Antibody Fv variants against a lysozyme inhibitor from Budvicia

Target sequence: MKKLMLGLALVTLVGCNAAKTEKTTTETLIYYQCGNQPLDIRLDKEAQQVSVIIDGNEQHLRQVVSASGAQYSNAYYTFWSKGDSAMILRGTTIILNDCKLVP

Starting Fv, with each chain numbered sequentially: VH: QVQLQESGPGLVKPSETLSLTCTVSGYSVSSFRNWGWIRQPPGKGLEWIGSILSGRIPYYNPSLKTRVTISVDTSKNQFSLKLSSVTAADTAVYYCARLTNRARSIEGDATIYVDIWGQGTMVTVSS VL: QSALTQPPSASGSPGQSVTISCTGTSSDVGGYDSVSWYQQHPGKAPKLMIYEVSKRPSGVPDRFSGSKSGNTASLTVSGLQAEDEADYYCSSYARNNRLVFGGGTKLTVL

In silico complex, binder last:
Amino acid sequence: MKKLMLGLALVTLVGCNAAKTEKTTTETLIYYQCGNQPLDIRLDKEAQQVSVIIDGNEQHLRQVVSASGAQYSNAYYTFWSKGDSAMILRGTTIILNDCKLVP
Amino acid sequence: QVQLQESGPGLVKPSETLSLTCTVSGYSVSSFRNWGWIRQPPGKGLEWIGSILSGRIPYYNPSLKTRVTISVDTSKNQFSLKLSSVTAADTAVYYCARLTNRARSIEGDATIYVDIWGQGTMVTVSS
Amino acid sequence: QSALTQPPSASGSPGQSVTISCTGTSSDVGGYDSVSWYQQHPGKAPKLMIYEVSKRPSGVPDRFSGSKSGNTASLTVSGLQAEDEADYYCSSYARNNRLVFGGGTKLTVL
């Protein structure tokens, strides 16, 4: 559900699949702490997607192939987790580091 | 020793908002512990309402999610429950609680349990 | 109604052992080591007796024990005493950040 809703213009949403089933509760909240910075991740395992607020905007990151840990990316950002640790990258630059699962 | 005490009106009119506060003594609400609410209708079982880690996105029971707000006031060492649009079905004893709620990894195990309960306060929804 | 199934009642005589079951699914009891058990005497708040399937908090006697097999968790109370007469609730973490409870079991000491 996705992108048909192309945020678009004037056409989108005519859907008769109404709507309802998107309010799904398949997401899991996971809390990280990155020094003094909180990082809250919403994981949707069925969609293989995480949602996270970066720079004040909600980002949707899809799982990509990773040799180590789990990586979720879009065109601009990557969330990379391994064990209890995680980080956020913008492009190849780490913008949030030393994130640990909240104890 | 840590104690939790609920406070708020014992009677709420239908369609209005139920509002409760939990005062925490002997422990900081800003610690890495979850603070939450559980209710028990008279003669019935326990139902989790939701919980919050201070400064983070709260967890809510999906059946109540559109009507529930849980928040923390660190300056008063309190946390609160607001439940909107109440009906007689919301009549219950309400317990505030301290919980452990930990994910072990995004692919791993998770655990949640209540380690400290408040004393409970009866809230009746009636005209 | 309740997500986890418990028998509504159980009973035993002083000194005997009683086991209370708590059955869920692979999305809760079976999928996580997060079963807890709470004791509630009439008019009182619940008290944590077992957490993470089999762990006892400090101050809970070792005659209370917990276990799990597949989708079913069990609380065993050995050496029953009159004070063990209470309602017992199980709970578990459930997928999508939920805490779910069983319907409760009234334990009577005969």

All structures and changes in binding described here came from computer prediction, and none was measured.

Variant 1. Heavy-chain Arg104Tyr with light-chain Val29Ile/Asn96Thr was predicted to bind less tightly than the starting design, which was kept. Light-chain Asn96, in CDR-L3, had hydrogen-bonded to the backbone of target Thr25 and Glu27, while the other two positions contributed little. Threonine's shorter reach may have cost those bonds, but the variant could not be placed reliably.

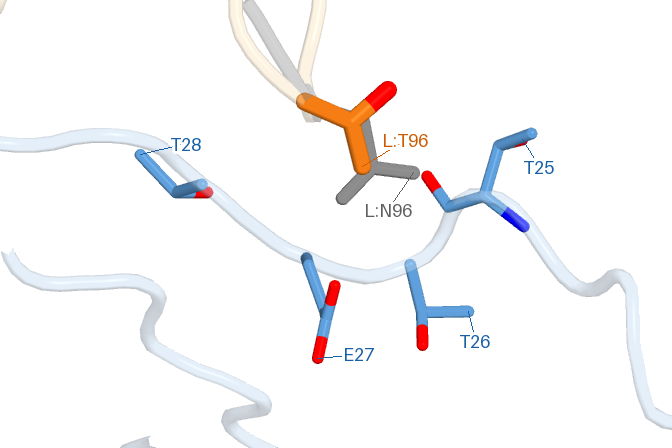
Light-chain Asn96Thr near target Thr25 to Thr28, with the old side chain gray, the new one orange and target residues blue. These views use one predicted model apiece and draw its polar contacts as dashes; a bond that most other predictions lack is treated as absent in the text.

Variant 2. Heavy-chain Thr100Val/Ser105Gly with light-chain Tyr93Arg had a strongly favorable computed effect on binding and became the best design so far. Heavy-chain Val100 made no lasting contact, and Gly105, in CDR-H3, only grazed target Ile30, Tyr32 and Leu101. Light-chain Arg93 brushed target Glu27 and Thr28. However, the binder shifted, and heavy-chain Arg33 gained packing on target Tyr31 and a salt bridge to Asp40. Glycine's flexibility may have allowed this, though no change was tested alone.

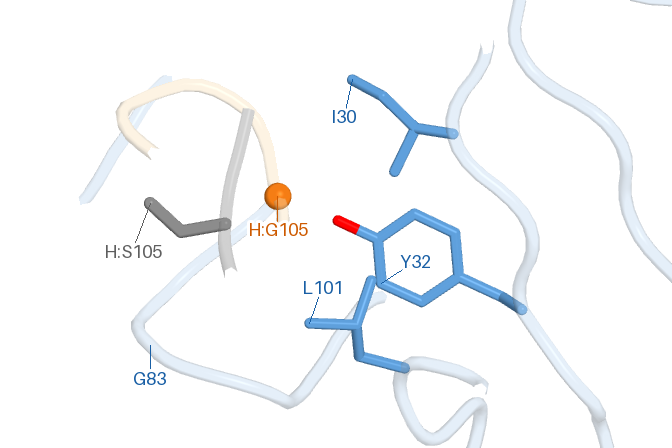
Heavy-chain Ser105Gly near target Ile30, Tyr32, Gly83 and Leu101.

Variant 3. Heavy-chain Arg33Val/Leu53Phe/Tyr59Trp seemed, in the model, to strongly disfavor complex formation relative to the best design so far. It removed the arginine paired with target Asp40 and enlarged two CDR-H2 residues: Leu53, which had lain against target Leu29 and Arg42, and Tyr59, which had hydrogen-bonded to target Glu27. Crowding was possible, but no dependable structure emerged.

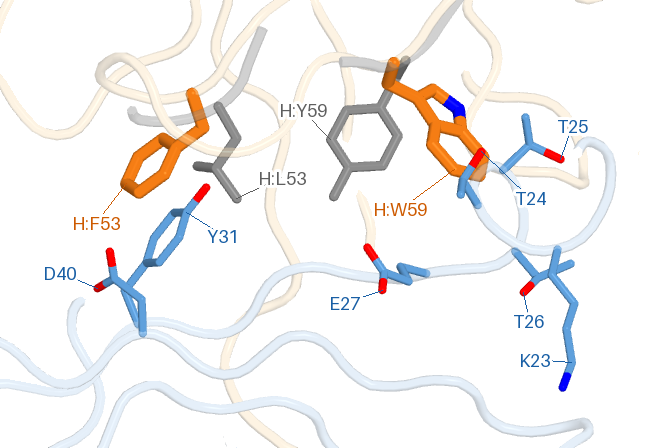
Heavy-chain Leu53Phe/Tyr59Trp near target Lys23 to Glu27, Tyr31 and Asp40.

Variant 4. Heavy-chain Asn34Ser/Gly108Ser with light-chain Asn96Gly made the binder far inferior to the best design so far in predicted binding. Heavy-chain Asn34 had hydrogen-bonded to target Tyr31, and Gly108 had skimmed target Lys45. Light-chain Asn96 had rested on target Thr25. Shortening both asparagines may have lost their contacts, although the new arrangement was uncertain.

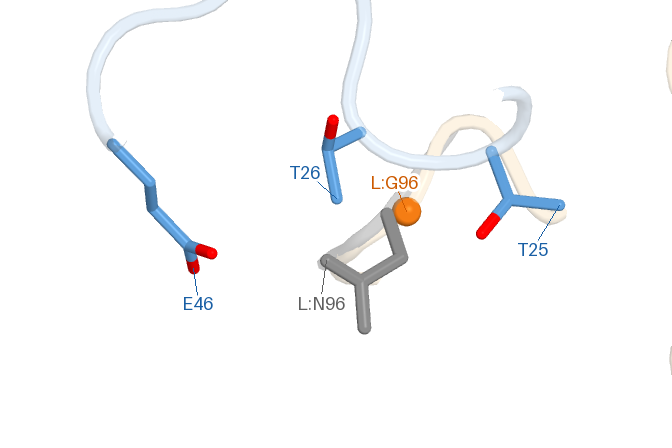
Light-chain Asn96Gly near target Thr25, Thr26 and Glu46.

Variant 5. With heavy-chain Arg33Tyr/Leu53Ile and light-chain Asn97Phe, the modelled complex was much looser than with the best design so far, and its geometry was unresolved. Tyrosine could not supply the charge that had paired with target Asp40. Isoleucine branched closer to the backbone beside target Leu29, and phenylalanine added bulk where light-chain Asn97 had made a main-chain bond to target Thr25.

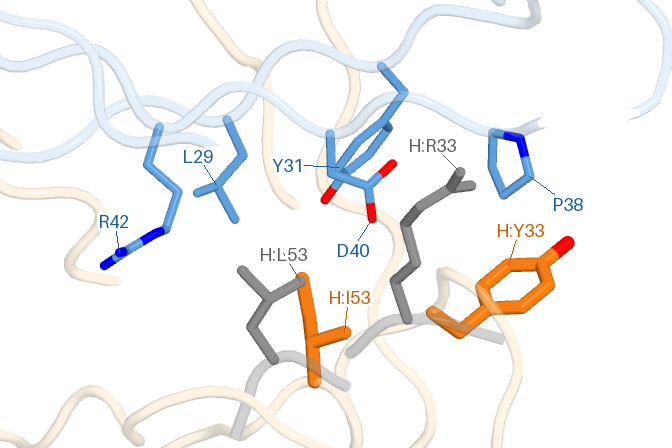
Heavy-chain Arg33Tyr/Leu53Ile near target Leu29, Tyr31, Asp40 and Arg42.

Variant 6. The binder carrying heavy-chain Arg102Met/Ala103Thr greatly underperformed the best design so far in predicted binding. Heavy-chain Thr103 kept the backbone bond to target Leu29, adding a hydrogen bond to Thr28 and packing on Ile30. Heavy-chain Met102 still touched target Tyr31 but lost Pro103, and CDR-H2 lost packing on target Arg42 and Ile53. The local gains apparently did not offset these losses.

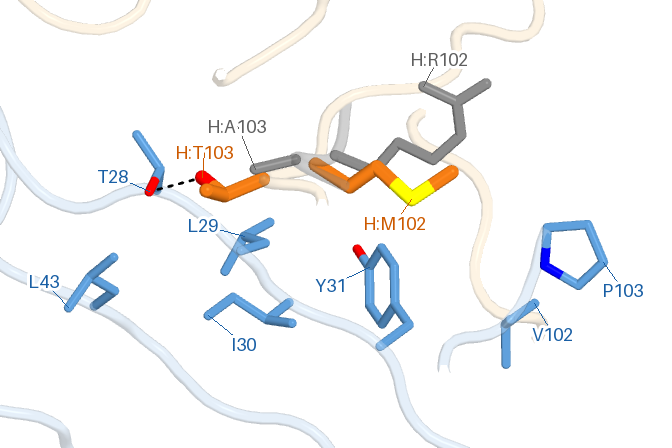
Heavy-chain Arg102Met/Ala103Thr near target Thr28 to Tyr31, Val102 and Pro103.

Variant 7. Heavy-chain Arg33Trp/Asn34Met with light-chain Asn96Ile was expected to bind less tightly than the best design so far. The two CDR-H1 changes gave up the salt bridge to target Asp40 and the hydrogen bond to Tyr31, with little in return. Light-chain Ile96 met target Thr24 instead of Thr25. The binder moved, bringing heavy-chain Phe32 onto target Leu29, Asp40 and Ile41 but pulling heavy-chain Tyr59 and Asn101 off that leucine.

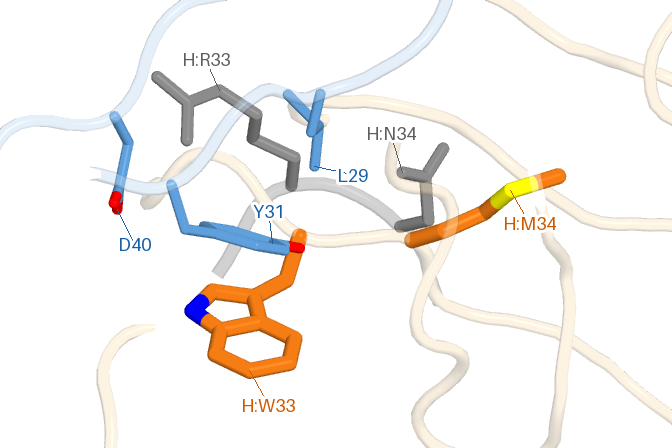
Heavy-chain Arg33Trp/Asn34Met near target Leu29, Tyr31 and Asp40.

Variant 8. The computed effect of heavy-chain Asn34Gln/Ser54Asp on binding was strongly unfavorable, and no trustworthy placement was found. The longer glutamine may have misaligned the hydrogen bond to target Tyr31. Heavy-chain Ser54 had sat just beside target Asp40, so an aspartate there risked charge repulsion.

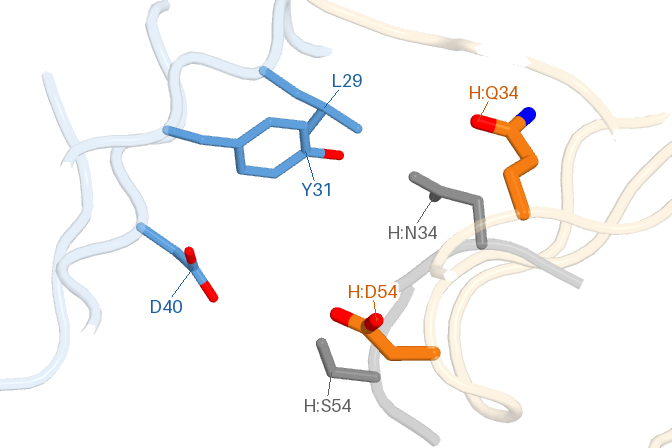
Heavy-chain Asn34Gln/Ser54Asp near target Leu29, Tyr31 and Asp40.

Variant 9. Heavy-chain Arg33Val/Tyr60Leu/Arg104Tyr seemed, in the model, to strongly favor complex formation and became the best design so far. Heavy-chain Val33 surrendered the salt bridge to target Asp40, and Leu60 made no stable contact. Heavy-chain Tyr104 lay against target Leu101 and Pro103, nonpolar surfaces suited to a ring, where arginine had only grazed the leucine. The binder shifted, losing the heavy-chain Asn34 hydrogen bond, while heavy-chain Phe32 settled on target Leu29 and Tyr31. Arg33Val and Arg104Tyr had each appeared in a poorer variant, so their value probably depended on the accompanying residues.

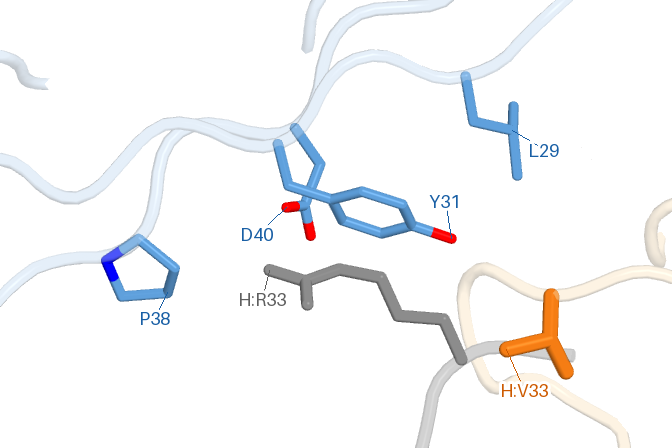
Heavy-chain Arg33Val near target Leu29, Tyr31, Pro38 and Asp40.

Variant 10. Heavy-chain Arg56Glu/Asn101Leu/Ala103Arg left predicted binding far inferior to that of variant 9, now the best design so far, with no reliable structure. Heavy-chain Arg56 had formed a salt bridge with target Glu27, which glutamate could repel. Heavy-chain Asn101 and Ala103 had both bonded backbone to backbone with target Leu29, a close pairing that the new side chains may have disturbed.

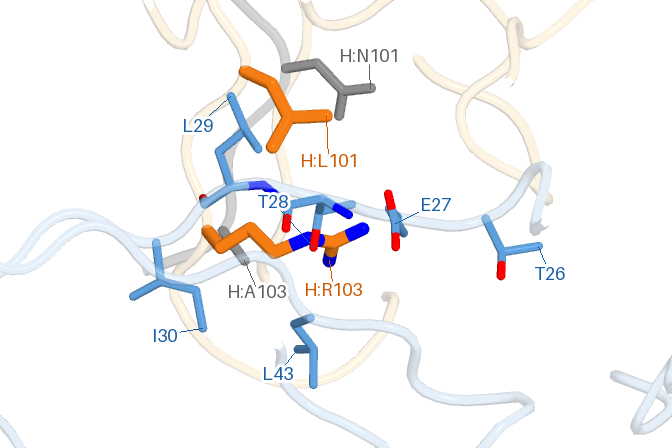
Heavy-chain Asn101Leu/Ala103Arg near target Thr26 to Ile30 and Leu43.

Variant 11. The complex bearing heavy-chain Phe32His/Leu53Arg was predicted to be much looser than with the best design so far. Heavy-chain Phe32 had covered target Leu29, Tyr31 and Asp40 to Arg42, with Leu53 alongside on target Leu29 and Arg42. The binder docked differently, placing the histidine on target Val102 and the arginine on Tyr31. Polar replacements probably suited the original patch poorly, especially a positive charge beside target Arg42.

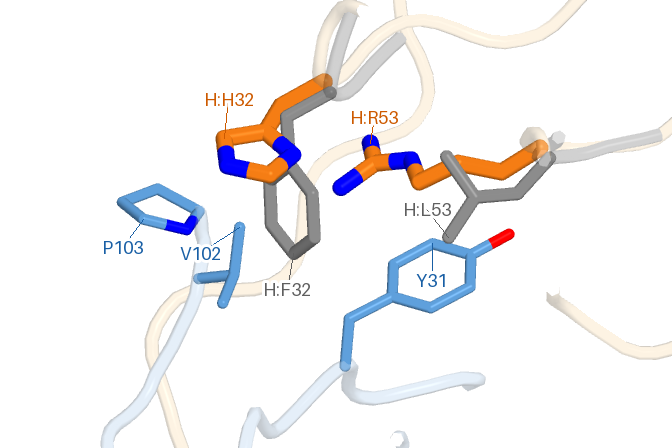
Heavy-chain Phe32His/Leu53Arg near target Tyr31, Val102 and Pro103.

Variant 12. Heavy-chain Ile57Thr/Tyr59Phe with light-chain Arg95Leu fell far short of the best design so far in modelled binding and could not be positioned with confidence. Heavy-chain Ile57 had lightly touched target Glu22 to Thr24, and Tyr59 had rested on target Thr25. Light-chain Arg95 had no persistent partner. These modest contacts did not explain the decline.

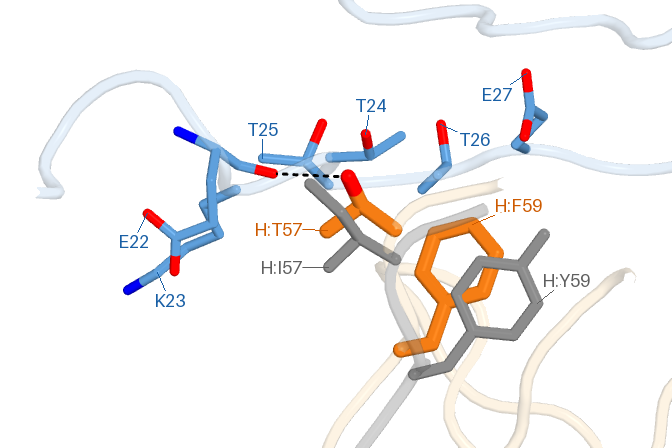
Heavy-chain Ile57Thr/Tyr59Phe near target Glu22 to Glu27.

Variant 13. Heavy-chain Phe32Gly/Ile106Pro was expected to bind less tightly than the best design so far. Glycine removed the ring's broad packing, leaving only faint contact with target Leu29 and Tyr31. Heavy-chain Pro106 stayed against target Tyr72 and Phe79 and reached Ile30 and Ser81, but lost Leu43 and the backbone hydrogen bond to Lys45. Either loss could have been responsible.

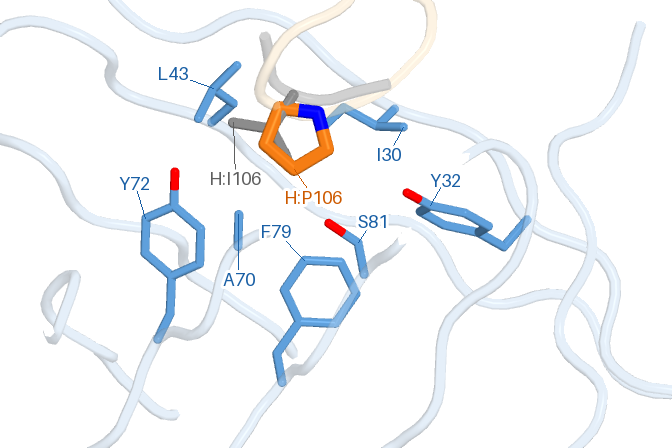
Heavy-chain Ile106Pro near target Ile30, Leu43, Tyr72, Phe79 and Ser81.

Variant 14. Heavy-chain Ile57Val/Tyr59Trp/Ile106Phe had a strongly unfavorable computed effect on binding and gave no credible complex. Heavy-chain Ile106 had fitted among target Leu43, Tyr72 and Phe79, where phenylalanine may have been too large. The CDR-H2 changes also altered the surface facing target Glu22 to Thr25, leaving the cause open.

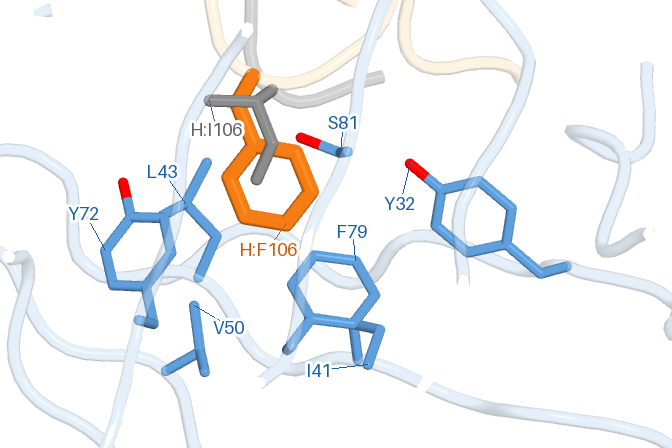
Heavy-chain Ile106Phe near target Tyr32, Leu43, Tyr72 and Phe79.

Variant 15. Heavy-chain Arg56Tyr/Tyr59Trp/Asn101Gln seemed, in the model, to strongly disfavor complex formation, and the binder's position was indeterminate. Replacing heavy-chain Arg56 removed both a salt bridge to target Glu27 and a like charge near Arg42. Every variant containing Tyr59Trp had fared badly, suggesting limited room beside the target loop around Thr25, though it was never tested alone.

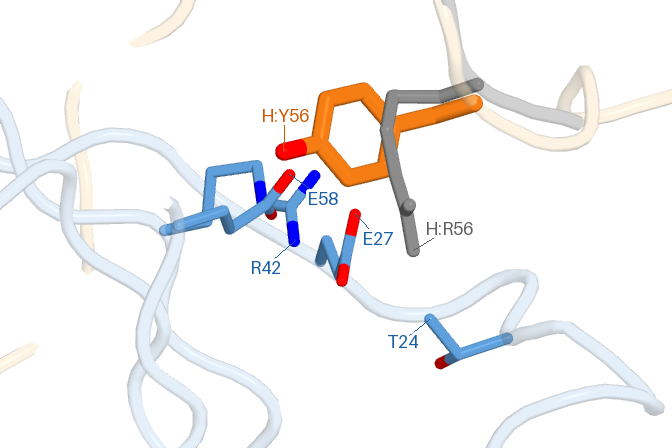
Heavy-chain Arg56Tyr near target Thr24, Glu27, Arg42 and Glu58.

Variant 16. Heavy-chain Val100Thr/Gly105Ser with light-chain Arg95Gly made predicted binding far inferior to that of the best design so far, without a dependable structure. This reversed two changes from variant 2. Of the three positions, only heavy-chain Gly105 had touched the target, lightly, at Ile30, Tyr32 and Leu101. Loop shape or clearance may therefore have mattered more than direct contact.

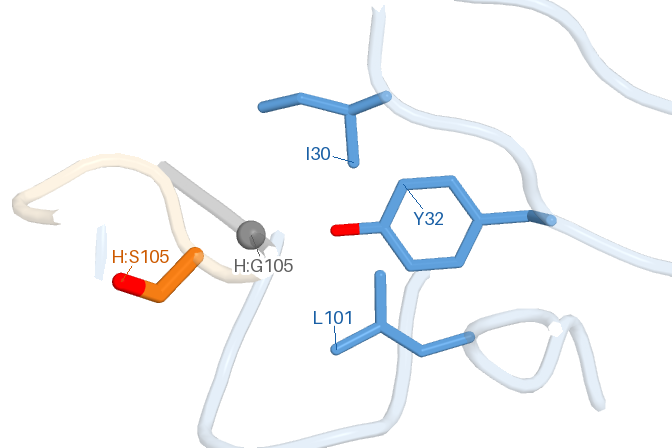
Heavy-chain Gly105Ser near target Ile30, Tyr32 and Leu101.

Variant 17. With heavy-chain Asn101Ile and light-chain Asn96Phe/Asn97Ser, the computed complex was much looser than with the best design so far and poorly defined. Light-chain Asn96 had been peripheral, but Asn97 had hydrogen-bonded to the backbone of target Thr25 and Glu27, perhaps beyond serine's reach. Isoleucine could also have upset the pairing of heavy-chain residue 101 with target Leu29.

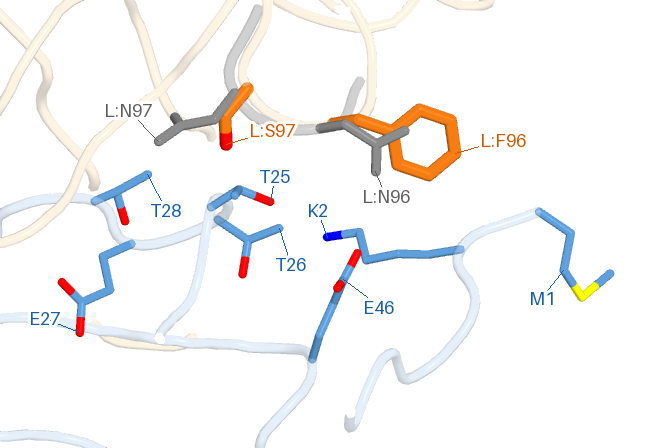
Light-chain Asn96Phe/Asn97Ser near target Thr25 to Thr28 and Glu46.

Variant 18. Heavy-chain Arg56Tyr with light-chain Asn96Thr outperformed the best design so far in predicted binding and was kept. Heavy-chain Tyr56 packed on target Arg42 without arginine's charge repulsion and traded the salt bridge with Glu27 for a hydrogen bond to Glu58. Heavy-chain Ile57 gained packing on target Thr24, and Pro58 a backbone bond to target Thr25. Light-chain Thr96 made no lasting contact, but the asparagine had by then contributed little, unlike in variant 1. The contacts pointed to the tyrosine, although it was not tested alone.

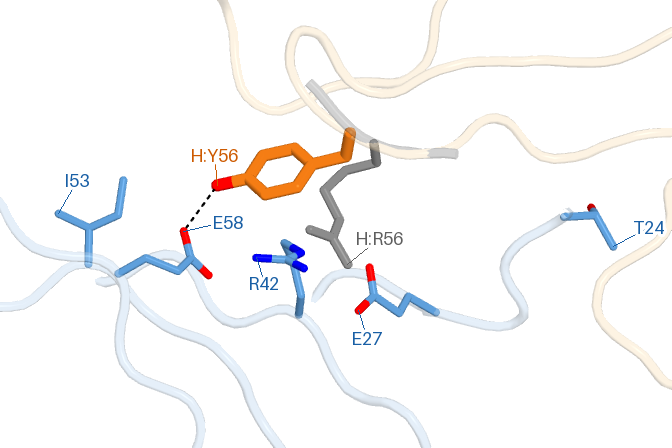
Heavy-chain Arg56Tyr near target Thr24, Glu27, Arg42, Ile53 and Glu58.

Variant 18 was the best overall, with a confidently modelled interface and far better predicted binding than the start. It carried heavy-chain Arg33Val/Arg56Tyr/Tyr60Leu/Thr100Val/Arg104Tyr/Ser105Gly and light-chain Tyr93Arg/Asn96Thr.

Final sequence: VH: QVQLQESGPGLVKPSETLSLTCTVSGYSVSSFVNWGWIRQPPGKGLEWIGSILSGYIPYLNPSLKTRVTISVDTSKNQFSLKLSSVTAADTAVYYCARLVNRAYGIEGDATIYVDIWGQGTMVTVSS VL: QSALTQPPSASGSPGQSVTISCTGTSSDVGGYDSVSWYQQHPGKAPKLMIYEVSKRPSGVPDRFSGSKSGNTASLTVSGLQAEDEADYYCSSRARTNRLVFGGGTKLTVL

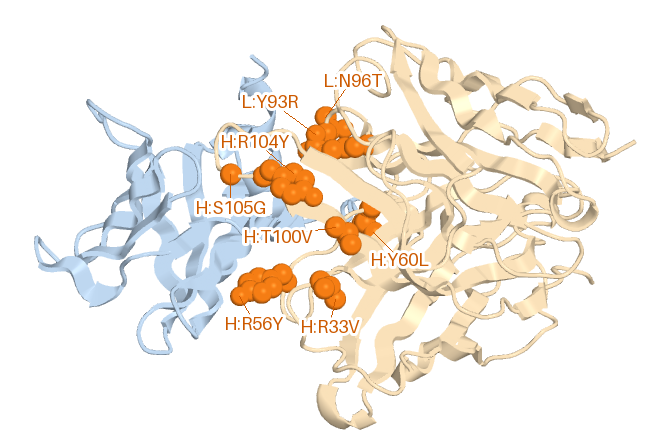
The final complex, with the target pale blue, the binder pale orange and side chains that differ from the start as orange spheres.

The predictions favored a binder that paired with the target's backbone and covered the nonpolar surfaces nearby. Heavy-chain Asn101 and Ala103 bonded to the main chain of target Leu29, while heavy-chain residues 58 to 60 and light-chain Asn97 held the backbone of target Thr24 to Glu27. The preferred heavy-chain side chains were aromatic Phe32 and aliphatic Leu53 over target Leu29 and Arg42, and medium-sized, nonpolar Ile106 among target Leu43, Tyr72 and Phe79. The best design also had neutral, hydrogen-bonding heavy-chain Tyr56 at target Arg42 and Glu58, Tyr104 on target Leu101, Arg102 on target Tyr31 and a small Gly105. The salt bridges to target Asp40 and Glu27 were dispensable.

The predictions argued against shrinking heavy-chain Phe32 or making it polar, enlarging heavy-chain residues 59, 103 or 106, replacing heavy-chain Asn101 or light-chain Asn97, and placing like charges beside target Asp40 or Arg42. Because every variant combined changes, these preferences remained inferences.